Fitting a minibinder to an Ig domain protein from Larkinella soli

A surface that mixes nonpolar side chains with hydroxyls, acidic groups and exposed backbone poses an awkward chemical problem. Covering its nonpolar parts is favorable, but each polar group buried along the way loses contact with water and needs a new partner. A 72-residue minibinder faced such a patch of strands and loops on a putative Ig domain-containing protein from Larkinella soli.

The target sequence, which may be one domain of the protein, was: MNCQGSGNPDPTNQPPTAPTVSTLSATVNAAFSATLPAFTDGDNDPLTYSATSLPAWLDFAEDTRILSGIPTQAGTFNLTYSATDSKNAKTNVTVTVVVTDGTSNPPTNQPPVAPA

The starting binder sequence was: SKKVKIKMYPNPDGSLNFALLHRGKIKIAMYFRDGVYVVFLADGSVIETPSQEEALRILEKAVEEYLKKILN

Predicted starting complex, target first:
Amino acid sequence: MNCQGSGNPDPTNQPPTAPTVSTLSATVNAAFSATLPAFTDGDNDPLTYSATSLPAWLDFAEDTRILSGIPTQAGTFNLTYSATDSKNAKTNVTVTVVVTDGTSNPPTNQPPVAPA
Amino acid sequence: SKKVKIKMYPNPDGSLNFALLHRGKIKIAMYFRDGVYVVFLADGSVIETPSQEEALRILEKAVEEYLKKILN
Repeated sequence: MNCQGSGNPDPTNQPPTAPTVSTLSATVNAAFSATLPAFTDGDNDPLTYSATSLPAWLDFAEDTRILSGIPTQAGTFNLTYSATDSKNAKTNVTVTVVVTDGTSNPPTNQPPVAPA
Repeated sequence: SKKVKIKMYPNPDGSLNFALLHRGKIKIAMYFRDGVYVVFLADGSVIETPSQEEALRILEKAVEEYLKKILN
């Protein structure tokens, strides 16, 4: 049995674990809202949320994890969504919002057929 | 939360979007879509008008009333 001495197991502050965030979809000049999934932490630490690199039309409410806004142009927007634990370890994930201009025509109605 | 945020930004066509957010939720908004201004009010009602002047009057009144309510 090889014991090189008694070391404490490292007190592990594992940083928060990022969730998987599916690409979000929005439409130009329509209200957009999404609640981002929570990070997880194996050490029962409370987490503080933040977001950066937001387009000007987008807001993030840190206490509710809600993204919201009314986009003004189509495009693909990448923002950084983060959680920080009580020991200041921070984990980032990229959230992608794809904005379309909503110009698709509605489905064409068929002419009415008037059965007798 | 007591956070109120106001966002106001132009569309590429020169029309203007407005949003008042309270605790991360859009409570009042104005935007231009399909030839009309759409004004979304705090009570959930929606007013549409082709007149920018009318839309701005409705918007300003709604914002003023909402801010008085939550600050008092």

Every structure and every effect on binding described here was computed rather than measured. The starting binder could not be placed reliably on the target, and each step tried a replacement in the best design so far.

The first step was L21T, and the binder was now predicted to bind the target more readily. With threonine in place of leucine on its second strand, the binder took up a defined position, in which T21 lightly touched target D59 and S68. Such faint contact suggested that the benefit came from setting a smaller, more polar side chain beside an acid and a hydroxyl, more than from any strong new interaction. L21T was carried forward.

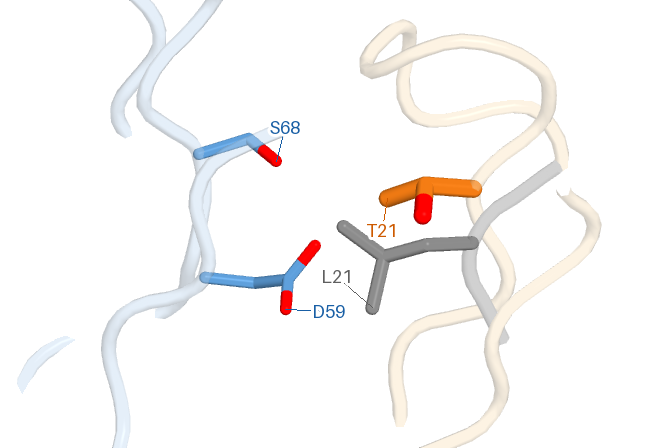
The L21T replacement beside target D59 and S68, with the old side chain in gray, the new one in orange and target residues in blue. Each close-up shows one of several predicted models, with close polar atoms joined by dashes; only those that persist from model to model count as bonds in the text.

The Y31R variant showed poorer predicted binding than the best design so far. On the binder's third strand, Y31 had rested against target N29 and I70, and with arginine there the complex no longer had a dependable arrangement. A tyrosine ring offers a broad face to both an amide and an aliphatic side chain, and flexible, charged arginine was probably a poor substitute for that surface. Y31 stayed.

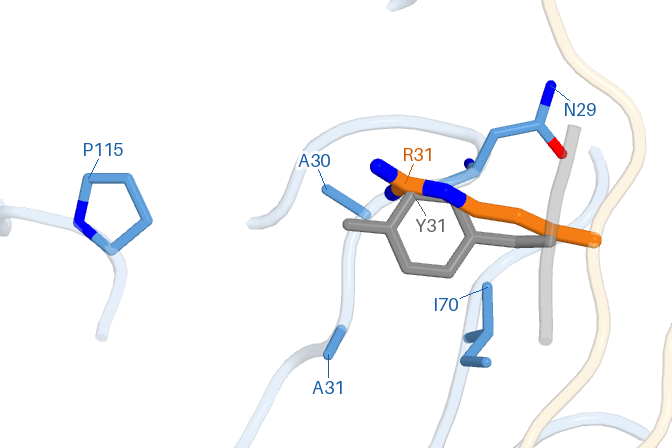
The Y31R replacement, with target N29, A30, A31, I70 and P115.

The F18Y variant was modelled as a worse binder of the target than the best design so far. F18, on the binder's second strand, had only grazed target I70, yet adding a hydroxyl to its ring left the binder's placement uncertain. That marginal contact did not explain the loss, although the hydroxyl may have disturbed the binder's own packing. Phenylalanine was retained.

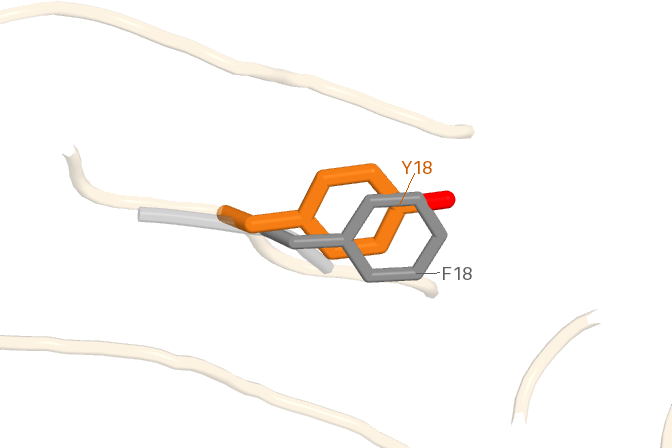
The F18Y replacement, with no target residue near enough to be drawn.

With I26L, predicted binding weakened. I26 on the binder's third strand had lain against target A31 and S68, whereas the leucine variant gave no convincing complex. The two side chains have the same size and similar hydrophobicity, but isoleucine branches next to the backbone, which suits a strand and puts its bulk in a different place. Shape therefore seemed to matter here, and I26 was kept.

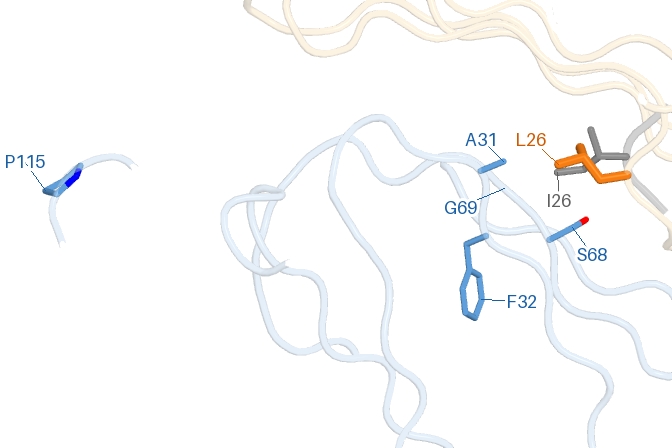
The I26L replacement, shown with target residues including A31, F32, S68 and G69.

For the R23D variant, computed affinity rose far above that of the best design so far. R23, in a binder loop, had formed a salt bridge with target D63, leaned on target T64 and made a backbone hydrogen bond to it. Aspartate kept only the hydrogen bond. Elsewhere, binder K7 gained a salt bridge with target D59 and binder Y31 gained contact with target A31, while binder K5 lost its packing and salt bridge with D59 and its hydrogen bond to the backbone of target F60.

Giving up a salt bridge and bringing an acid near another acid would ordinarily look costly, so the local contacts did not account for the gain. One possibility was that the altered loop let the strands settle more favorably on the target. R23D joined L21T in the best design so far.

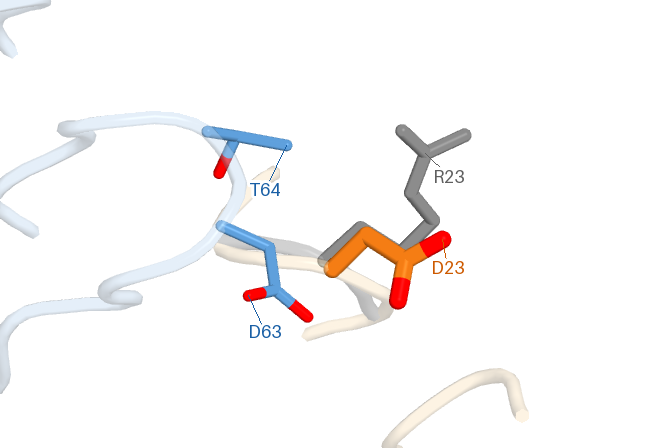
The R23D replacement, with target D63 and T64.

Once Y9S was introduced, binding was expected to decrease relative to L21T+R23D. Y9, on the binder's first strand, had nestled against target W57 and T72 and hydrogen bonded to the backbone of target I70. Serine scarcely reached W57 and T72 and lost the bond, probably because its hydroxyl sits so much closer to the main chain.

The K7 salt bridge and the contact of Y31 with target A31 also disappeared. Binder K5 paired with target D59 again, binder N11 met target T72, and binder N17 hydrogen bonded to target N29, but these additions evidently did not compensate. Y9 remained.

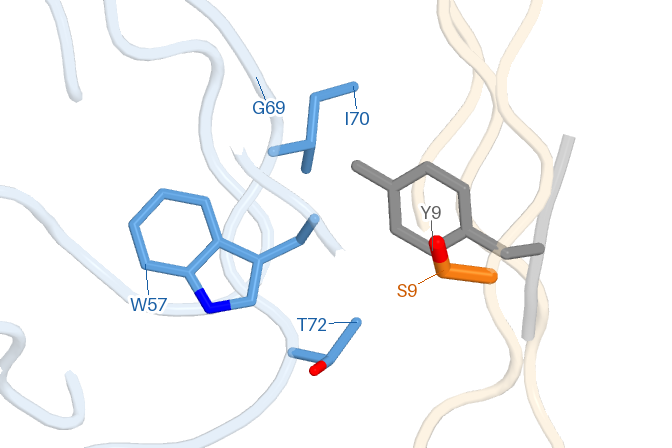
The Y9S replacement, with target W57, G69, I70 and T72.

Given D23E, the binder was predicted to bind the target far less readily. Binder D23 had held a backbone hydrogen bond to target T64, and with glutamate no reliable bound arrangement emerged. Since the charge was unchanged, negative charge alone could not explain the earlier advantage over arginine. The short side chain of aspartate, which often stabilizes turns, may have suited this loop better than either longer residue. D23 was kept.

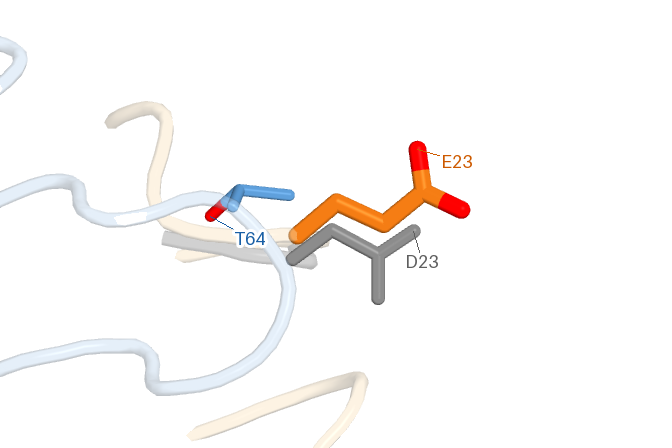
The D23E replacement, with target T64.

The K25R variant showed much poorer binding in the prediction. At this position on the binder's third strand, lysine and arginine both lay against target I66. Nearby, target A31 lost its contact with binder Y31 and gained one with binder I26. The broad guanidinium group may have shifted how the strand sat, but these modest changes did not explain so large a loss. K25 stayed.

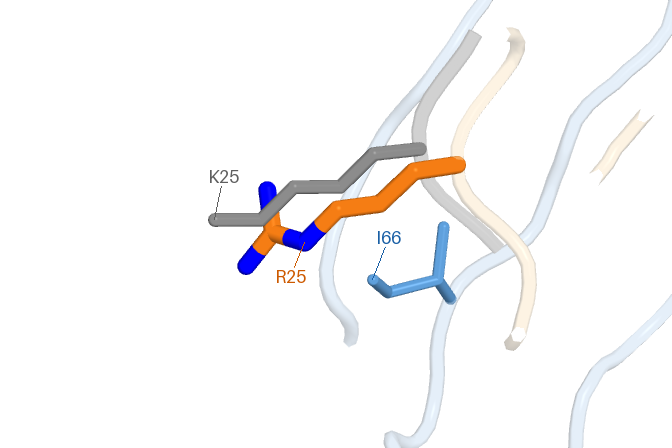
The K25R replacement, with target I66.

Against this target, the Y9W variant was predicted to be a far worse binder than the best design so far. Tyrosine had combined packing against target W57 and T72 with a hydrogen bond to the target I70 backbone, and tryptophan left the binder without a well-defined position. Its indole is wider and cannot put a hydrogen bond donor where tyrosine puts its hydroxyl. Together with the serine result, this suggested that the site favored a ring and a hydroxyl in tyrosine's particular geometry. The replacement was dropped.

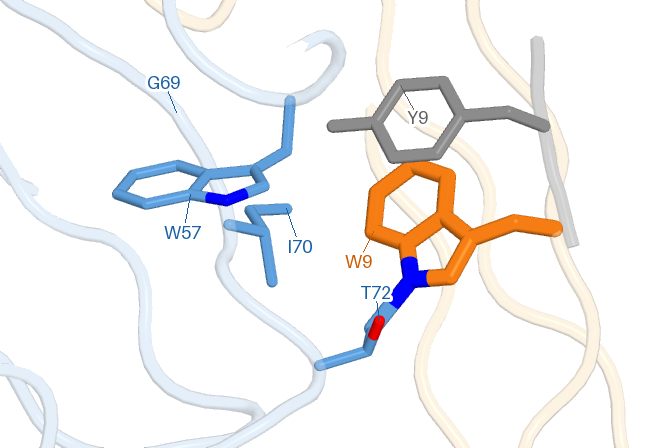
The Y9W replacement, with target W57, G69, I70 and T72.

With T21I, modelled binding weakened sharply. Binder T21 had by now only brushed target S68, yet the isoleucine variant could not be placed with confidence. Isoleucine shares threonine's branching next to the backbone, so that feature was not enough. Both leucine and isoleucine had now left the complex uncertain, which pointed to a preference for small size, polarity or both. T21 was retained.

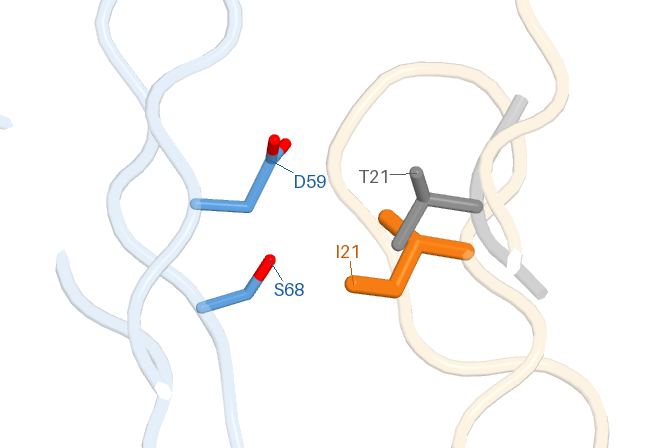
The T21I replacement, with target D59 and S68.

For the K25V variant, predicted affinity fell far below that of the best design so far. Lysine had packed against target I66, which the shorter valine hardly reached. The binder also lost the salt bridge from K7 to target D59 and the contacts of N17 with target I70 and of Y31 with target A30. In exchange, its K5 bonded to the target F60 backbone and its I26 met target G69.

The methylene chain of lysine can serve as a nonpolar surface while its charge stays in water. Since both valine and arginine fared badly, a long, slender side chain seemed to fit best, and K25 was kept.

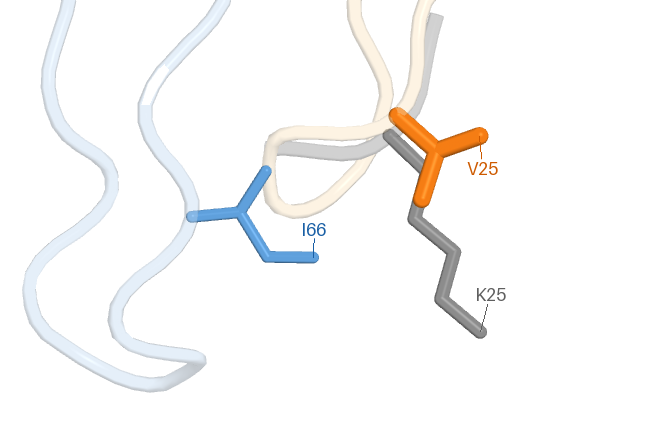
The K25V replacement, with target I66.

Once R33K was made, binding was expected to drop steeply relative to the best design so far. R33, on the binder's third strand, had donated a hydrogen bond to the backbone of target G102, and the lysine variant had no trustworthy bound position. Lysine preserves the positive charge but lacks the reach and flat array of donors that arginine offers to backbone carbonyls, which may have been the important difference. R33 remained.

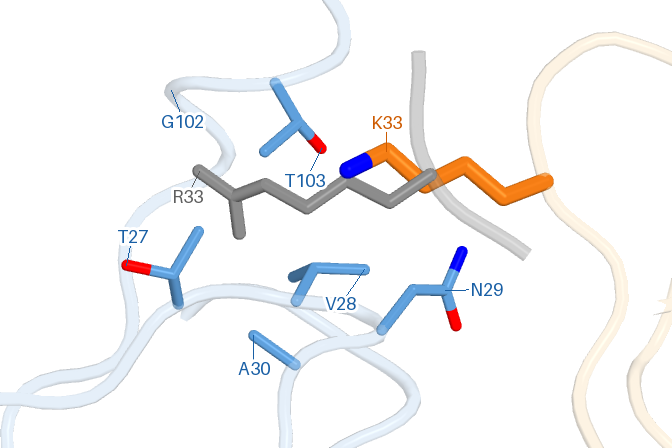
The R33K replacement, with target T27, V28, N29, A30, G102 and T103.

Carrying F40N, the binder was computed to bind the target less readily. Neither phenylalanine nor asparagine at this position on the binder's fourth strand made lasting contact with the target, although binder Y31 lost its contact with target A31. The effect was presumably indirect, and the contacts did not reveal how it arose. F40 was left in place.

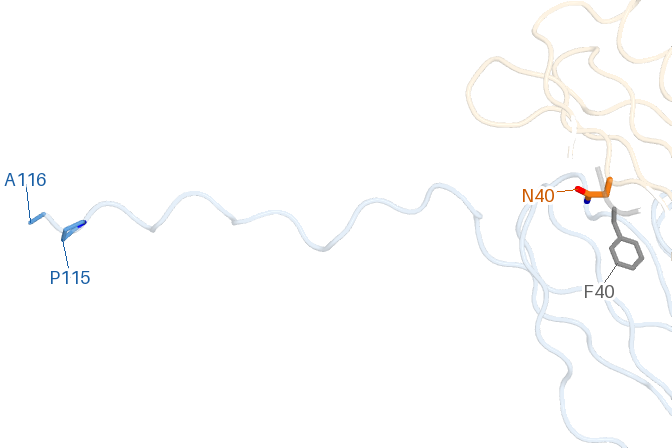
The F40N replacement, with target P115 and A116.

The A19I variant showed much better predicted binding than the best design so far. On the binder's second strand, alanine had only skimmed target I70, whereas isoleucine pressed against target S68 and G69. Serine is small and glycine has no side chain, so this stretch of target strand leaves room for a larger partner. Isoleucine probably filled that space, and its preference for strands may also have helped. A19I was carried forward with L21T and R23D.

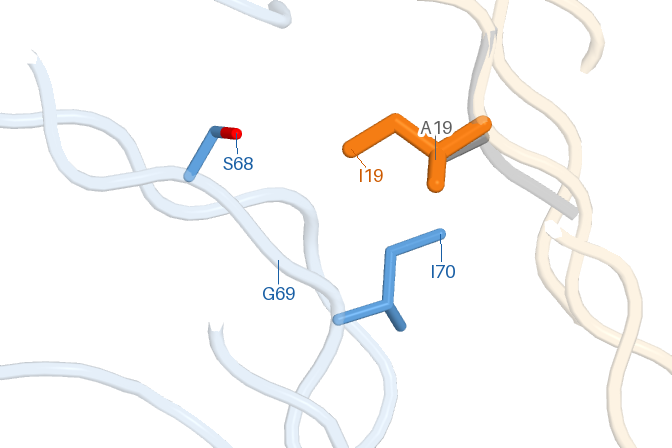
The A19I replacement, with target S68, G69 and I70.

The Y9N variant was modelled as a far worse binder than A19I+L21T+R23D. Asparagine made no persistent contact with the target, giving up tyrosine's packing against target W57 and T72 and its hydrogen bond to the target I70 backbone. An amide can donate such a bond, but this one was probably too short to get there. Like serine and tryptophan, it did not reproduce a ring tipped with a hydroxyl, and Y9 stayed.

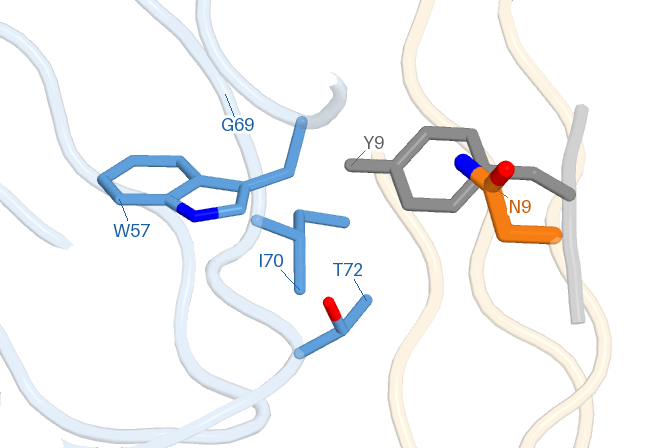
The Y9N replacement, with target W57, G69, I70 and T72.

With F40G, predicted binding held about steady. Neither residue engaged the target consistently from the binder's fourth strand. Removing the whole side chain had little effect, so the earlier setback with asparagine could not simply be blamed on losing the ring. It may have reflected asparagine itself, or a design that still lacked I19. With no clear gain, F40 was retained.

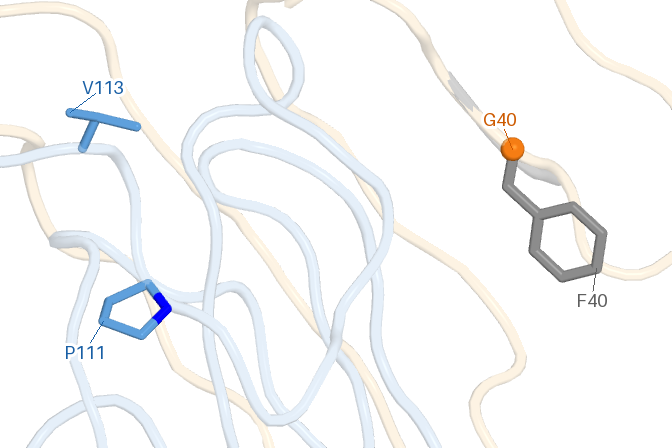
The F40G replacement, with target P111 and V113.

For the K7F variant, computed affinity stayed roughly level with that of the best design so far. K7, on the binder's first strand, had lain against target D59, formed a salt bridge with it and hydrogen bonded to the backbone of target A56. Phenylalanine kept only the packing. Exposed polar interactions compete with water and often yield little net benefit, so either they mattered little here or the ring made up for them. K7 was kept.

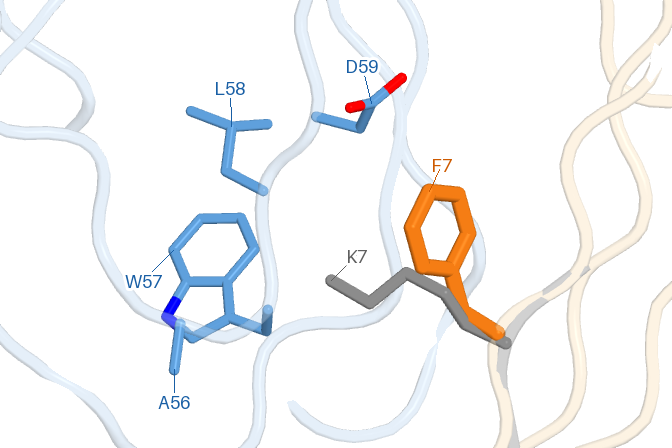
The K7F replacement, with target A56, W57, L58 and D59.

Once V38A was introduced, binding was expected to stay about level with the best design so far. Neither valine nor alanine at this position on the binder's fourth strand had a stable contact with the target, consistent with the small effect of trimming it. The replacement was not carried forward.

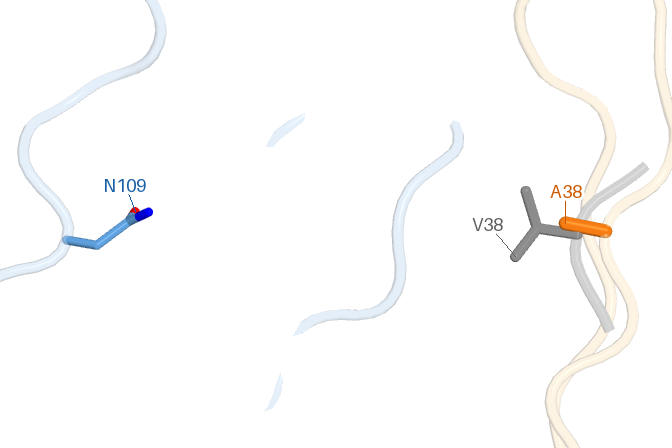
The V38A replacement, with target N109.

The best design overall was A19I+L21T+R23D, which had a confidently modelled interface and was predicted to bind far better than the start. Its sequence was: SKKVKIKMYPNPDGSLNFILTHDGKIKIAMYFRDGVYVVFLADGSVIETPSQEEALRILEKAVEEYLKKILN

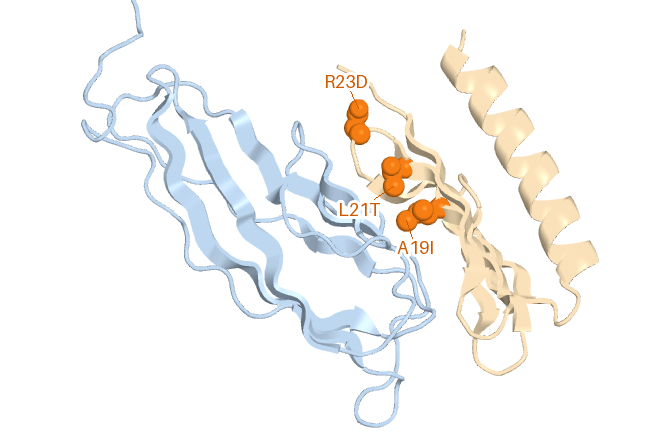
The whole final complex, with the target in pale blue, the binder in pale orange and the side chains that differ from the start as orange spheres.

Taken together, the predictions favored a binder that met this target with its first three strands and nearby loops. The gains came from isoleucine at binder position 19 over target S68 and G69, small polar threonine at 21, and aspartate at 23 in the loop beside target T64. The predictions also favored keeping the binder's Y9 against target W57 and T72 and bonded to the I70 backbone, its Y31 across target N29, A30, A31 and I70, its slender K25 along target I66, and its branched I26 on target S68. Arginine was preferred at binder position 33, where in the final complex it rested on target N29 and bonded to the backbone of target V28.

The computed results argued against leucine or isoleucine at binder position 21, smaller or wider residues at 9, valine at 25, and arginine at 23 or 31. They also warned against assuming that similar residues were interchangeable, since F18Y, D23E, K25R, I26L and R33K all lowered predicted binding. There was more freedom at binder position 7, which accepted phenylalanine, and on the fourth strand, which accepted alanine at 38 and glycine at 40, although asparagine at 40 was disfavored. Overall, the predictions favored side chains of closely matching shape and reach more consistently than they favored salt bridges.